User: A tryptophan on one of the target's strands sits in the binding site, along with a glutamate and a lysine. The target is a luciferase-like domain-containing protein, possibly just one domain of it, and the design is an 86-residue minibinder.

Target: MSDTATTDPATETDGPSLKPALGRFGVWTGQPVSPEQAVEIEKLGYGTVWVGASPAAELAFVEPILEKTDTLQVATGIVNIWTADAGEVAKSYHRIEKAFPGRFLLGIGVGHPEHTQEYTKPYQALVDYLDALDAAKVPTSRMVIAALGPKVLKLAAQRSAGAHPYLTTPVHTGQARELLGPTVLIAPEHKVVLTNDADRAREIGRETVDFYLGLSNYVNNWKRLGFTDEDLTRPGSDRFIDAVVAHGTPDEIAERLSEHLAAGADHVAIQVLGGSDELLSTLEELAGPLGLTARG

Starting binder: MLTEEQKELKKKYREIFDKSIEEHKELMEKTDSIEVVEKAGQALFETNYEAKKELFTEEEQEEMEKKLEEVFKEMFKFIKEKRKKK

Co-folded model of the target and the binder:
């Protein structure tokens, strides 16, 4: 077996190129954080801010954040392929990338079709959107795809840097890592409530997940992750709520979020529940336990 | 030709799919959150139908796709309306 050449580990490649450099932990919000908040988030050691809830194709929120920060990444989690034209998104991507090389990650996902257009099956619509972005020269290494099931996870691995799952557990992360191999980005979102009061934390968690507990497709997905019918009967068992919403002391929350990393995630995007007033205070309390700053 | 076990699984998945369509429509009446509706739509797309569509004939798949299309069009209207109010 002497034909195996020794390669410098720094030059070895194994599948898709280098993963986006997002840091180990980031912040997910449904509205863009302010540039001032982004500065504080960066100072605390978080690597990425994710903006969800289908931002508009112009992505006008991105440059103000990047202008005020030095290394922070901005990502969409996610742009909805039906509501944000691929051509316009590509223009926005190139505008941002030209001004701030390597600091924007384009997250895309399937939501719902454009009202005025012929319906395309959602999987094919996602493929067509990716083809349009490729034709517009948006690199696959600068994209991530919302993906939960094996078929879309594989598409994310083939056509982007990787997957951005949500409403999952570290069990799903482990399954995704095993399915996709070591070189694909896996960057789940996870919900957090920092409070001294476990009953209050679970109440907030239940309010958040109650809508999804009313949906058979989510309930069945969670059953495949090991939750019983009893766990998933509204309003949800404590066991279920604790698994999908990390709460407790800062150390307990940090441990729960770190379970995704131990299971094979590259990054965890933290969604702080309880409104914008709790965002920075929660992130500050978590930074030490997450290993982002020196404790104390 | 489906086995008896596959026939039972197909029936179960069709019932879950039809129920999920209605649950999603009802959800949009109960929330104002774009995030909630977006995340619900992603799961509806990915999970039970896509994973099990090989159990269904092409005609059945087209019928199910029409139901899915209607829900997705309603979601588009929902998000468009909520963006105007923000």
């Amino acid at each position: 077996m002497s034909d195996t050449a020794t390669t410098d580990p720094a030059t070895e490649t194994d599948g898709p190129s280098l993963k986006p450099a997002l840091g180990r932990f980031g912040v997910w919000t449904g509205q863009p954080v302010s540039p001032e908040q982004a500065v504080e988030i960066e100072k605390l050691g978080y690597g990425t801010v994710w903006v969800g809830a289908s931002p508009a194709a112009e992505l006008a929120f991105v440059e103000p954040i990047l202008e005020k920060t030095d290394t922070l990444q901005v990502a969409t989690g996610i742009v909805n392929i039906w509501t944000a034209d691929a051509g316009e998104v590509a223009k926005s991507y190139h505008r941002i990338e030209k001004a701030f090389p390597g600091r924007f990650l384009l997250g895309i996902g399937v939501g719902h079709p454009e009202h005025t257009q012929e319906y395309t099956k959602p999987y094919q619509a996602l493929v067509d959107y990716l083809d349009a972005l490729d034709a517009a020269k948006v690199p696959t290494s600068r994209m991530v795809i919302a993906a939960l099931g094996p078929k879309v996870l594989k598409l994310a691995a083939q056509r982007s840097a990787g997957a951005h799952p949500y409403l999952t557990t570290p069990v799903h992360t482990g399954q995704a890592r095993e399915l996709l191999g070591p070189t694909v980005l896996i960057a789940p979102e996870h919900k957090v409530v920092l409070t001294n009061d476990a009953d209050r934390a679970r109440e907030i968690g239940r309010e958040t997940v109650d809508f999804y507990l009313g949906l058979s497709n989510y309930v069945n997905n969670w059953k495949r992750l090991g939750f019983t019918d009893e766990d998933l009967t509204r309003p949800g068992s404590d066991r279920f709520i604790d698994a999908v919403v990390a709460h407790g002391t800062p150390d307990e929350i940090a441990e729960r979020l770190s379970e995704h990393l131990a299971a094979g995630a590259d990054h965890v995007a933290i969604q702080v529940l309880g409104g914008s007033d709790e965002l920075l205070s929660t992130l500050e309390e978590l930074a030490g336990p997450l290993g982002l700053t020196a404790r104390g | 030709m489906l086995t008896e076990e596959q026939k039972e699984l197909k029936k179960k998945y069709r019932e879950i799919f039809d129920k999920s369509i209605e649950e999603h429509k009802e959800l949009m009446e109960k929330t104002d959150s774009i995030e909630v509706v977006e995340k619900a739509g992603q799961a509806l797309f990915e999970t039970n139908y896509e994973a099990k569509k090989e159990l269904f004939t092409e005609e059945e798949q087209e019928e199910m796709e029409k139901k899915l299309e209607e829900v997705f069009k309603e979601m588009f209207k929902f998000i468009k309306e909520k963006r105007k109010k923000k």

How do they fit together?

Advisor: The structures and effects on binding here all come from a prediction model, so they are presumably reasonable guesses rather than measurements. That tryptophan is the target's Trp28, and Glu35 and Lys39 of the binder's second helix both rest against it. They also form salt bridges with the target's Lys191 and Glu189, respectively. The first helix lies along the target from Phe211 to Asn220, while the third reaches Ser54, Thr83 and the stretch from Gly111 to Pro122.

User: The binder's Asn48, in helix 2, has no lasting contact with the target. Does N48S leave binding intact?

Advisor: Yes, predicted binding is essentially untouched. Serine makes no lasting contact either, which probably explains the tolerance. Elsewhere, the binder's Ser20 picks up a backbone hydrogen bond to the target's Asn217, without evident benefit. The starting design remains the baseline.

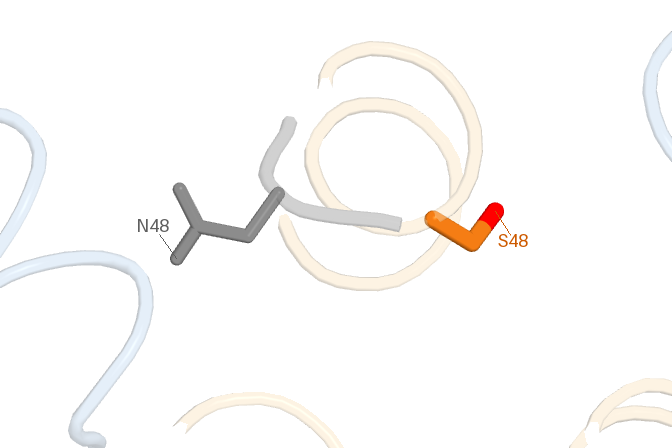
N48S is shown with the old side chain gray and the new one orange, and no target residue, otherwise blue, is near enough to draw. Throughout, dashed lines are the polar contacts of just the one model drawn; a bond that most other predictions lack is treated as absent in the text.

User: Glu23, in binder helix 1, rests on the target's Leu215 and Ser216 and hydrogen-bonds to that serine's side chain and backbone. Would the E23R mutant bind more weakly than the baseline, or more strongly?

Advisor: More weakly, the prediction suggests, so Glu23 stays. The mutant has no reliable placement on the target. Arginine probably cannot replace the hydrogen bonds that a carboxylate accepts from Ser216.

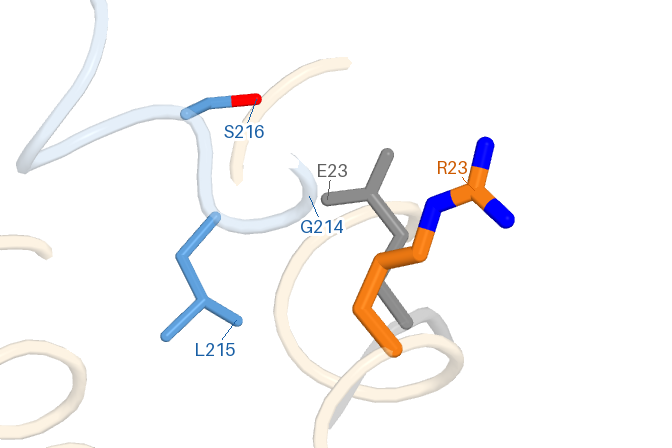
E23R is shown beside the target's Gly214, Leu215 and Ser216.

User: Ala40, in binder helix 2, only grazes the target's Tyr212, Leu215 and Tyr218. Would A40Y likely compromise the binder's hold?

Advisor: Yes, the predicted hold weakens, and the baseline stands. The binding arrangement becomes uncertain, so no new contacts can be trusted. An aromatic ring may need more room than this spot offers.

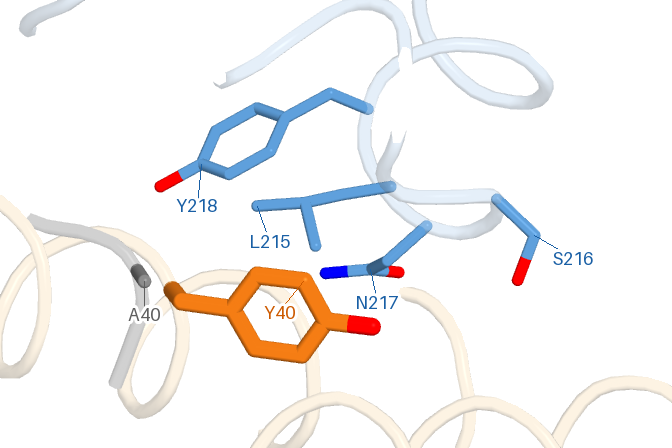
A40Y appears with target residues Leu215 through Tyr218.

User: At the same lightly touching alanine, does A40R hurt binding?

Advisor: Yes, it is predicted to hurt badly, and it is dropped. Again no dependable arrangement emerges. Arginine presumably brings both excess bulk and a hard-to-bury charge to a largely hydrophobic patch.

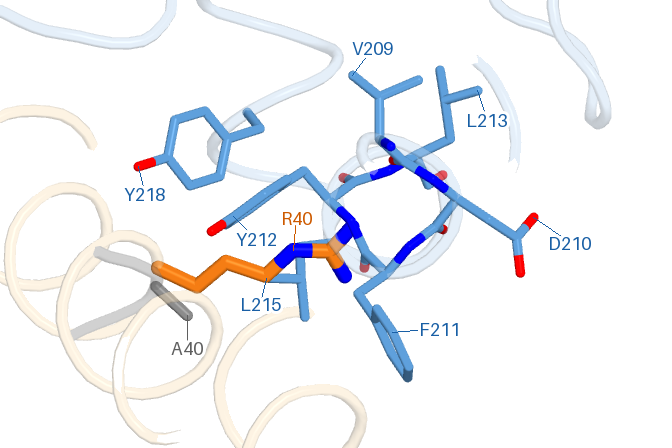
A40R is overlaid on the baseline pose, near the target's Phe211, Tyr212, Leu215 and Tyr218.

User: One turn along, the binder's Ala43 sits against the target's Tyr218. Does A43M leave binding intact?

Advisor: Yes, and predicted binding improves greatly. Methionine keeps Tyr218 and also reaches the target's Asn217 and Asn221. The binder's Ile16 and Ser20 gain contact with Asn217 too, the serine through a hydrogen bond to its backbone. The flexible side chain probably fills space that alanine leaves empty. A43M joins the baseline.

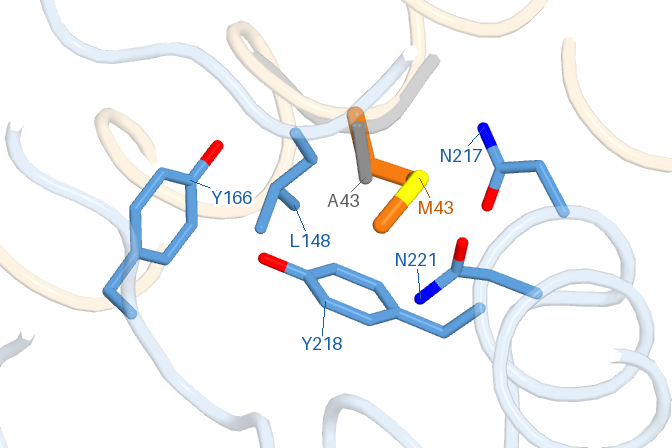
A43M is shown among the target's Leu148, Tyr166, Asn217, Tyr218 and Asn221.

User: Ile79, in binder helix 3, touches the target's Thr83. Would the I79L mutant bind more weakly than this new baseline, or more strongly?

Advisor: Probably neither; the predictions are roughly equal. Leucine loses steady contact with the target, and the binder's Lys39 leaves the target's Leu167, while the binder's Tyr49 gains Val152 on the target. These small changes may offset each other. Ile79 is kept.

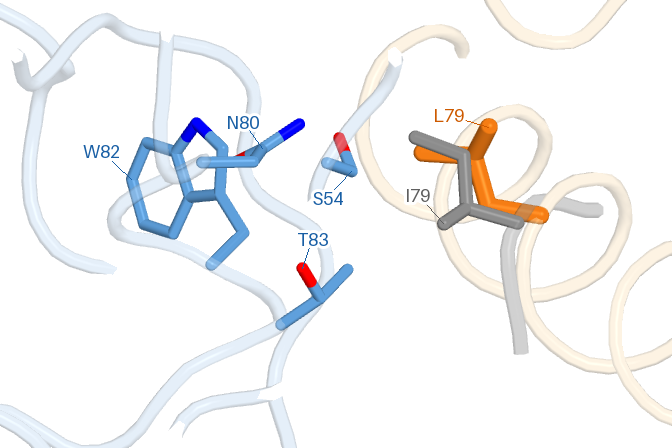
I79L appears with the target's Ser54, Asn80, Trp82 and Thr83.

User: Tyr49, in binder helix 2, lies against the target's Pro122, Tyr123 and Lys151 and hydrogen-bonds to the Tyr123 backbone. Would Y49D likely compromise the hold?

Advisor: Unlikely; the modelled hold stays about the same. Aspartate merely brushes Lys151, and the binder's Ile16 loses the target's Asn217. The contacts do not explain why these losses cost so little. The baseline keeps tyrosine.

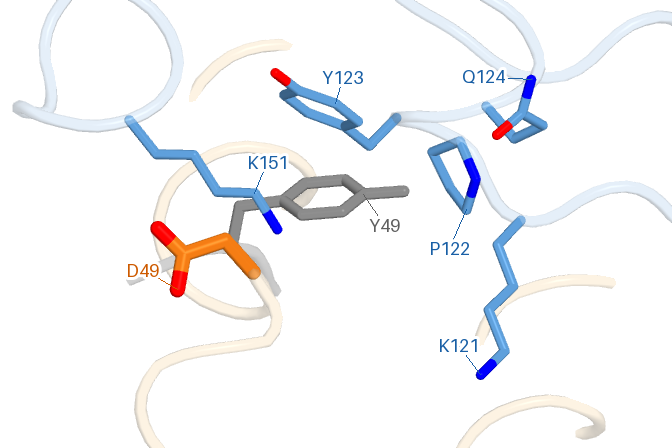
Y49D is shown near the target's Pro122, Tyr123 and Lys151.

User: Back at the binder's Ala40, with its glancing contacts on the target's Tyr212, Leu215 and Tyr218, does A40M hurt binding?

Advisor: Yes, computed binding suffers severely, so alanine stays. Methionine settles against Leu215, but the binder's Ile16, His24 and Ile34 lose contacts while its Asn48, Glu50 and Ala51 gain others. Since tyrosine, arginine and methionine all fare worse, the likeliest common problem is size.

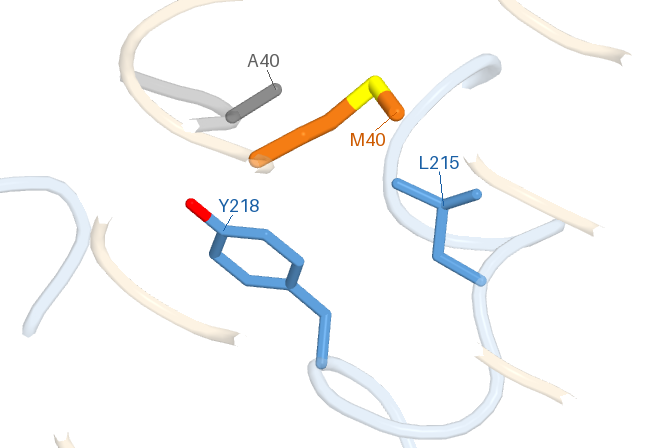
A40M appears beside the target's Leu215 and Tyr218.

User: Glu38, in binder helix 2, touches the target's Ala53 and hydrogen-bonds to the backbone of its Ser54. Does E38K leave binding intact?

Advisor: No, it sharply impairs predicted binding and is not kept. The mutant cannot be placed with confidence. This target loop seems to want a hydrogen-bond acceptor, and the lysine side chain can only donate.

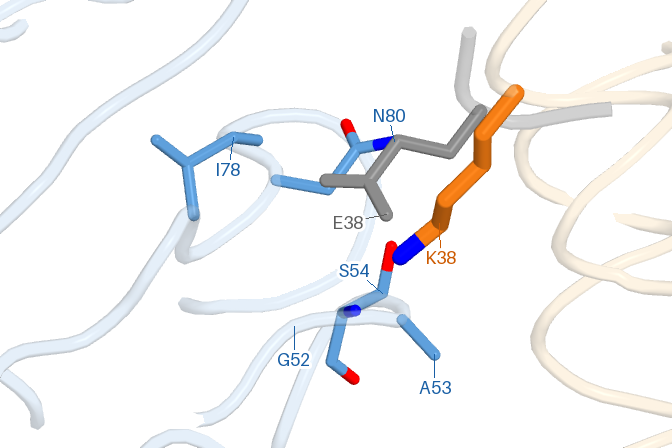
E38K is overlaid on the baseline pose, with the target's Ala53, Ser54, Ile78 and Asn80.

User: Glu69, in binder helix 3, leans on the target's Tyr119. Would the E69D mutant bind more weakly than the baseline, or more strongly?

Advisor: More strongly, according to the prediction. Aspartate still touches Tyr119, which the binder's Lys66 now meets as well. The binder's Tyr49 also gains a hydrogen bond to the target's Tyr123 and contact with its Val152. The shorter acid may let its neighbours settle better, though its own contact does not explain the gain. E69D is carried forward with A43M.

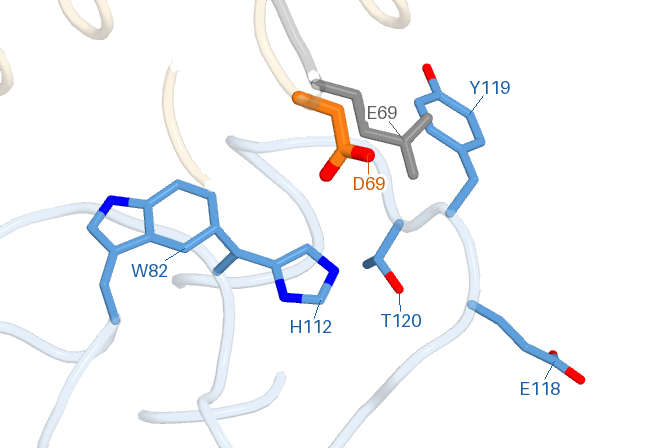
E69D is shown with the target's Trp82, His112 and Tyr119.

User: Lys39, in binder helix 2, lies against the target's Tyr166 and Tyr212 and pairs with Glu189, close to the target's positive Lys191. Would K39F likely compromise the hold?

Advisor: Unlikely; the hold is expected to stay the same. Phenylalanine meets the target's Trp28, Leu167 and Tyr212, and its backbone keeps a hydrogen bond to Tyr218. Aromatic packing and relief from charge repulsion may balance the lost salt bridge. Lys39 remains in the baseline.

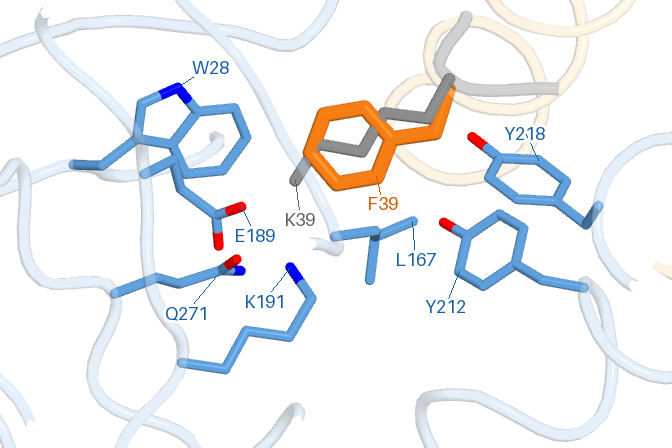
K39F appears among the target's Trp28, Leu167, Glu189, Lys191 and Tyr212.

User: Glu46, in binder helix 2, hydrogen-bonds to the target backbone at Leu148 and Gly149 and touches Leu148 and Val152. Does E46R hurt binding?

Advisor: Yes, predicted binding falls steeply, and the mutation is set aside. No trustworthy pose remains. Glutamate probably caps the backbone NH groups of this loop, a job arginine cannot do, and the target's nearby Lys151 may also repel a positive charge.

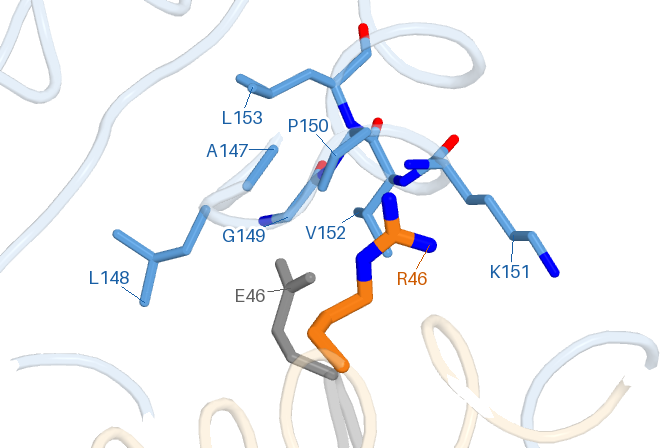
E46R is overlaid on the baseline pose, along target residues Ala147 through Leu153.

User: In the current baseline, the binder's Glu38 hydrogen-bonds to the target backbone at Ala53 and Ser54 and touches Ile78. Does E38S leave binding intact?

Advisor: No, modelled binding is heavily impaired, so Glu38 stays. The binder shifts, bringing serine against the target's His112, while the binder's Ile34 and Glu35 part from the target's Ala53 and Trp28. Taken with the lysine result, this suggests that anchoring the loop takes both glutamate's reach and its carboxylate.

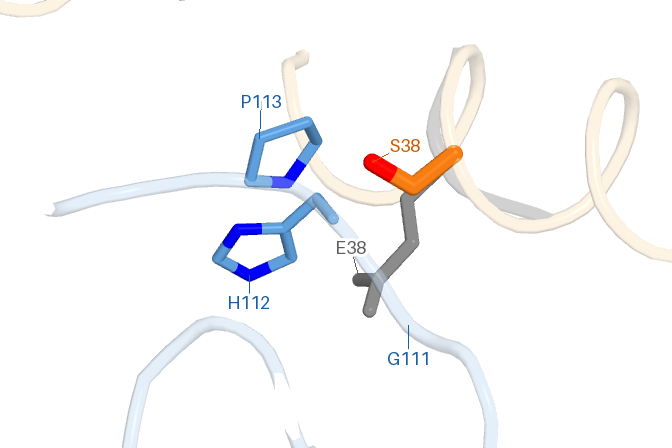
E38S is shown with the old binder overlaid on the new pose, near the target's Gly111, His112 and Pro113.

User: Gln42, in binder helix 2, contacts the target's Val110 and Ala146, with a hydrogen bond to the Ala146 backbone. Would the Q42M mutant bind more weakly than the baseline, or more strongly?

Advisor: Stronger binding is predicted. Methionine gives up the hydrogen bond but keeps both neighbours and adds the target's Ile78, Trp82, Gly109 and Tyr166. This mostly nonpolar pocket probably suits a flexible thioether better than an amide, which is costly to strip of water. Q42M enters the baseline.

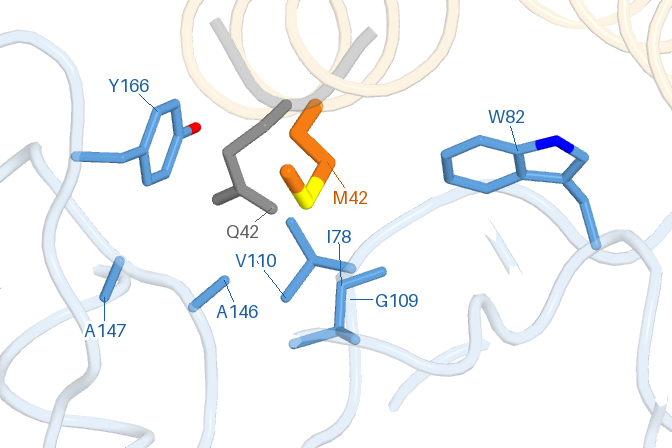
Q42M appears among the target's Ile78, Trp82, Gly109, Val110, Ala146 and Tyr166.

User: Arg83, in binder helix 3, touches the target's Ala56 and hydrogen-bonds to its Thr83 and the backbone of its Ser54. Would R83K likely compromise the hold?

Advisor: Yes, the computed hold is much weaker, and arginine is retained. Lysine finds no stable partner, and the binder's Glu38 and Met42 both lose the target's Trp82. The charge is unchanged, so arginine's reach and its branched set of hydrogen-bond donors are probably what matter.

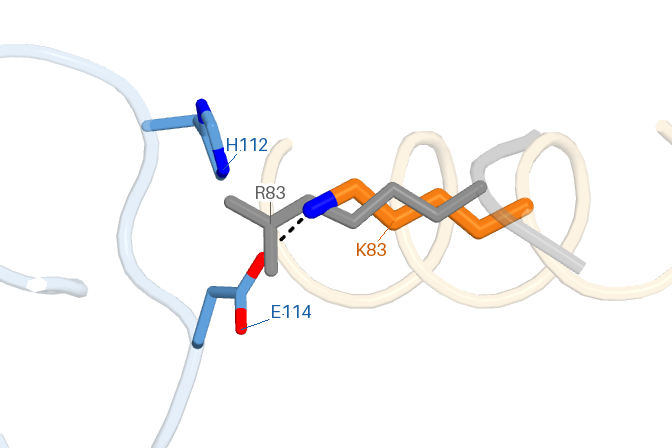
R83K is shown with the old binder overlaid on the new pose, near the target's His112 and Glu114.

User: Leu68, in binder helix 3, rests on the target's Pro122. Does L68I hurt binding?

Advisor: Yes, it is predicted to hurt, so leucine stays. Isoleucine still meets Pro122, but the binder's Glu38 loses the target's Ala53 and Trp82 and its bond to the Ser54 backbone. New hydrogen bonds from the binder's Tyr13 to the target's Asn220 and Arg224 apparently do not compensate. Branching closer to the backbone may alter how the helices sit.

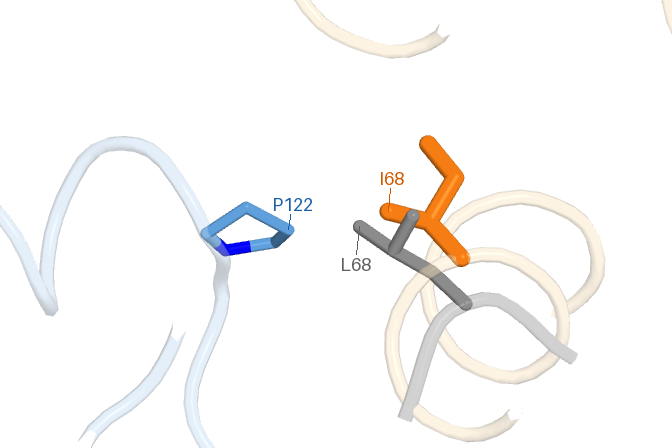
L68I appears beside the target's Pro122.

User: Which design comes out best overall?

Advisor: The one combining Q42M, A43M and E69D. It is predicted to bind far better than the starting design, and its interface is modelled with confidence.

Final binder: MLTEEQKELKKKYREIFDKSIEEHKELMEKTDSIEVVEKAGMMLFETNYEAKKELFTEEEQEEMEKKLDEVFKEMFKFIKEKRKKK

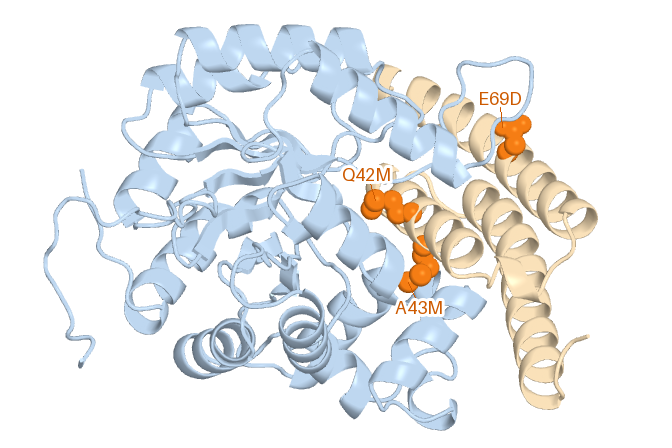
The whole final complex is shown with the target pale blue, the binder pale orange and the side chains from Q42M, A43M and E69D as orange spheres.

User: What does this target want from a binder?

Advisor: The predictions favor a second helix that combines nonpolar packing with acidic anchors. Methionine suits binder position 42, near the target's Trp82 and Val110, and gives the largest gain at 43, against the target's Tyr218. Glutamates at 38 and 46 hold the backbone of target loops. On the flanking helices, the predictions favor the binder's Glu23 and Arg83 for hydrogen bonding, leucine over isoleucine at 68, and aspartate at 69, which in the final model bonds to the target's His112.

Binder positions 39, 48, 49 and 79 each tolerate the one substitution tried. The predictions argue against enlarging Ala40, reversing the charge at 23, 38 or 46, shortening Glu38 to serine, or treating lysine as a stand-in for Arg83.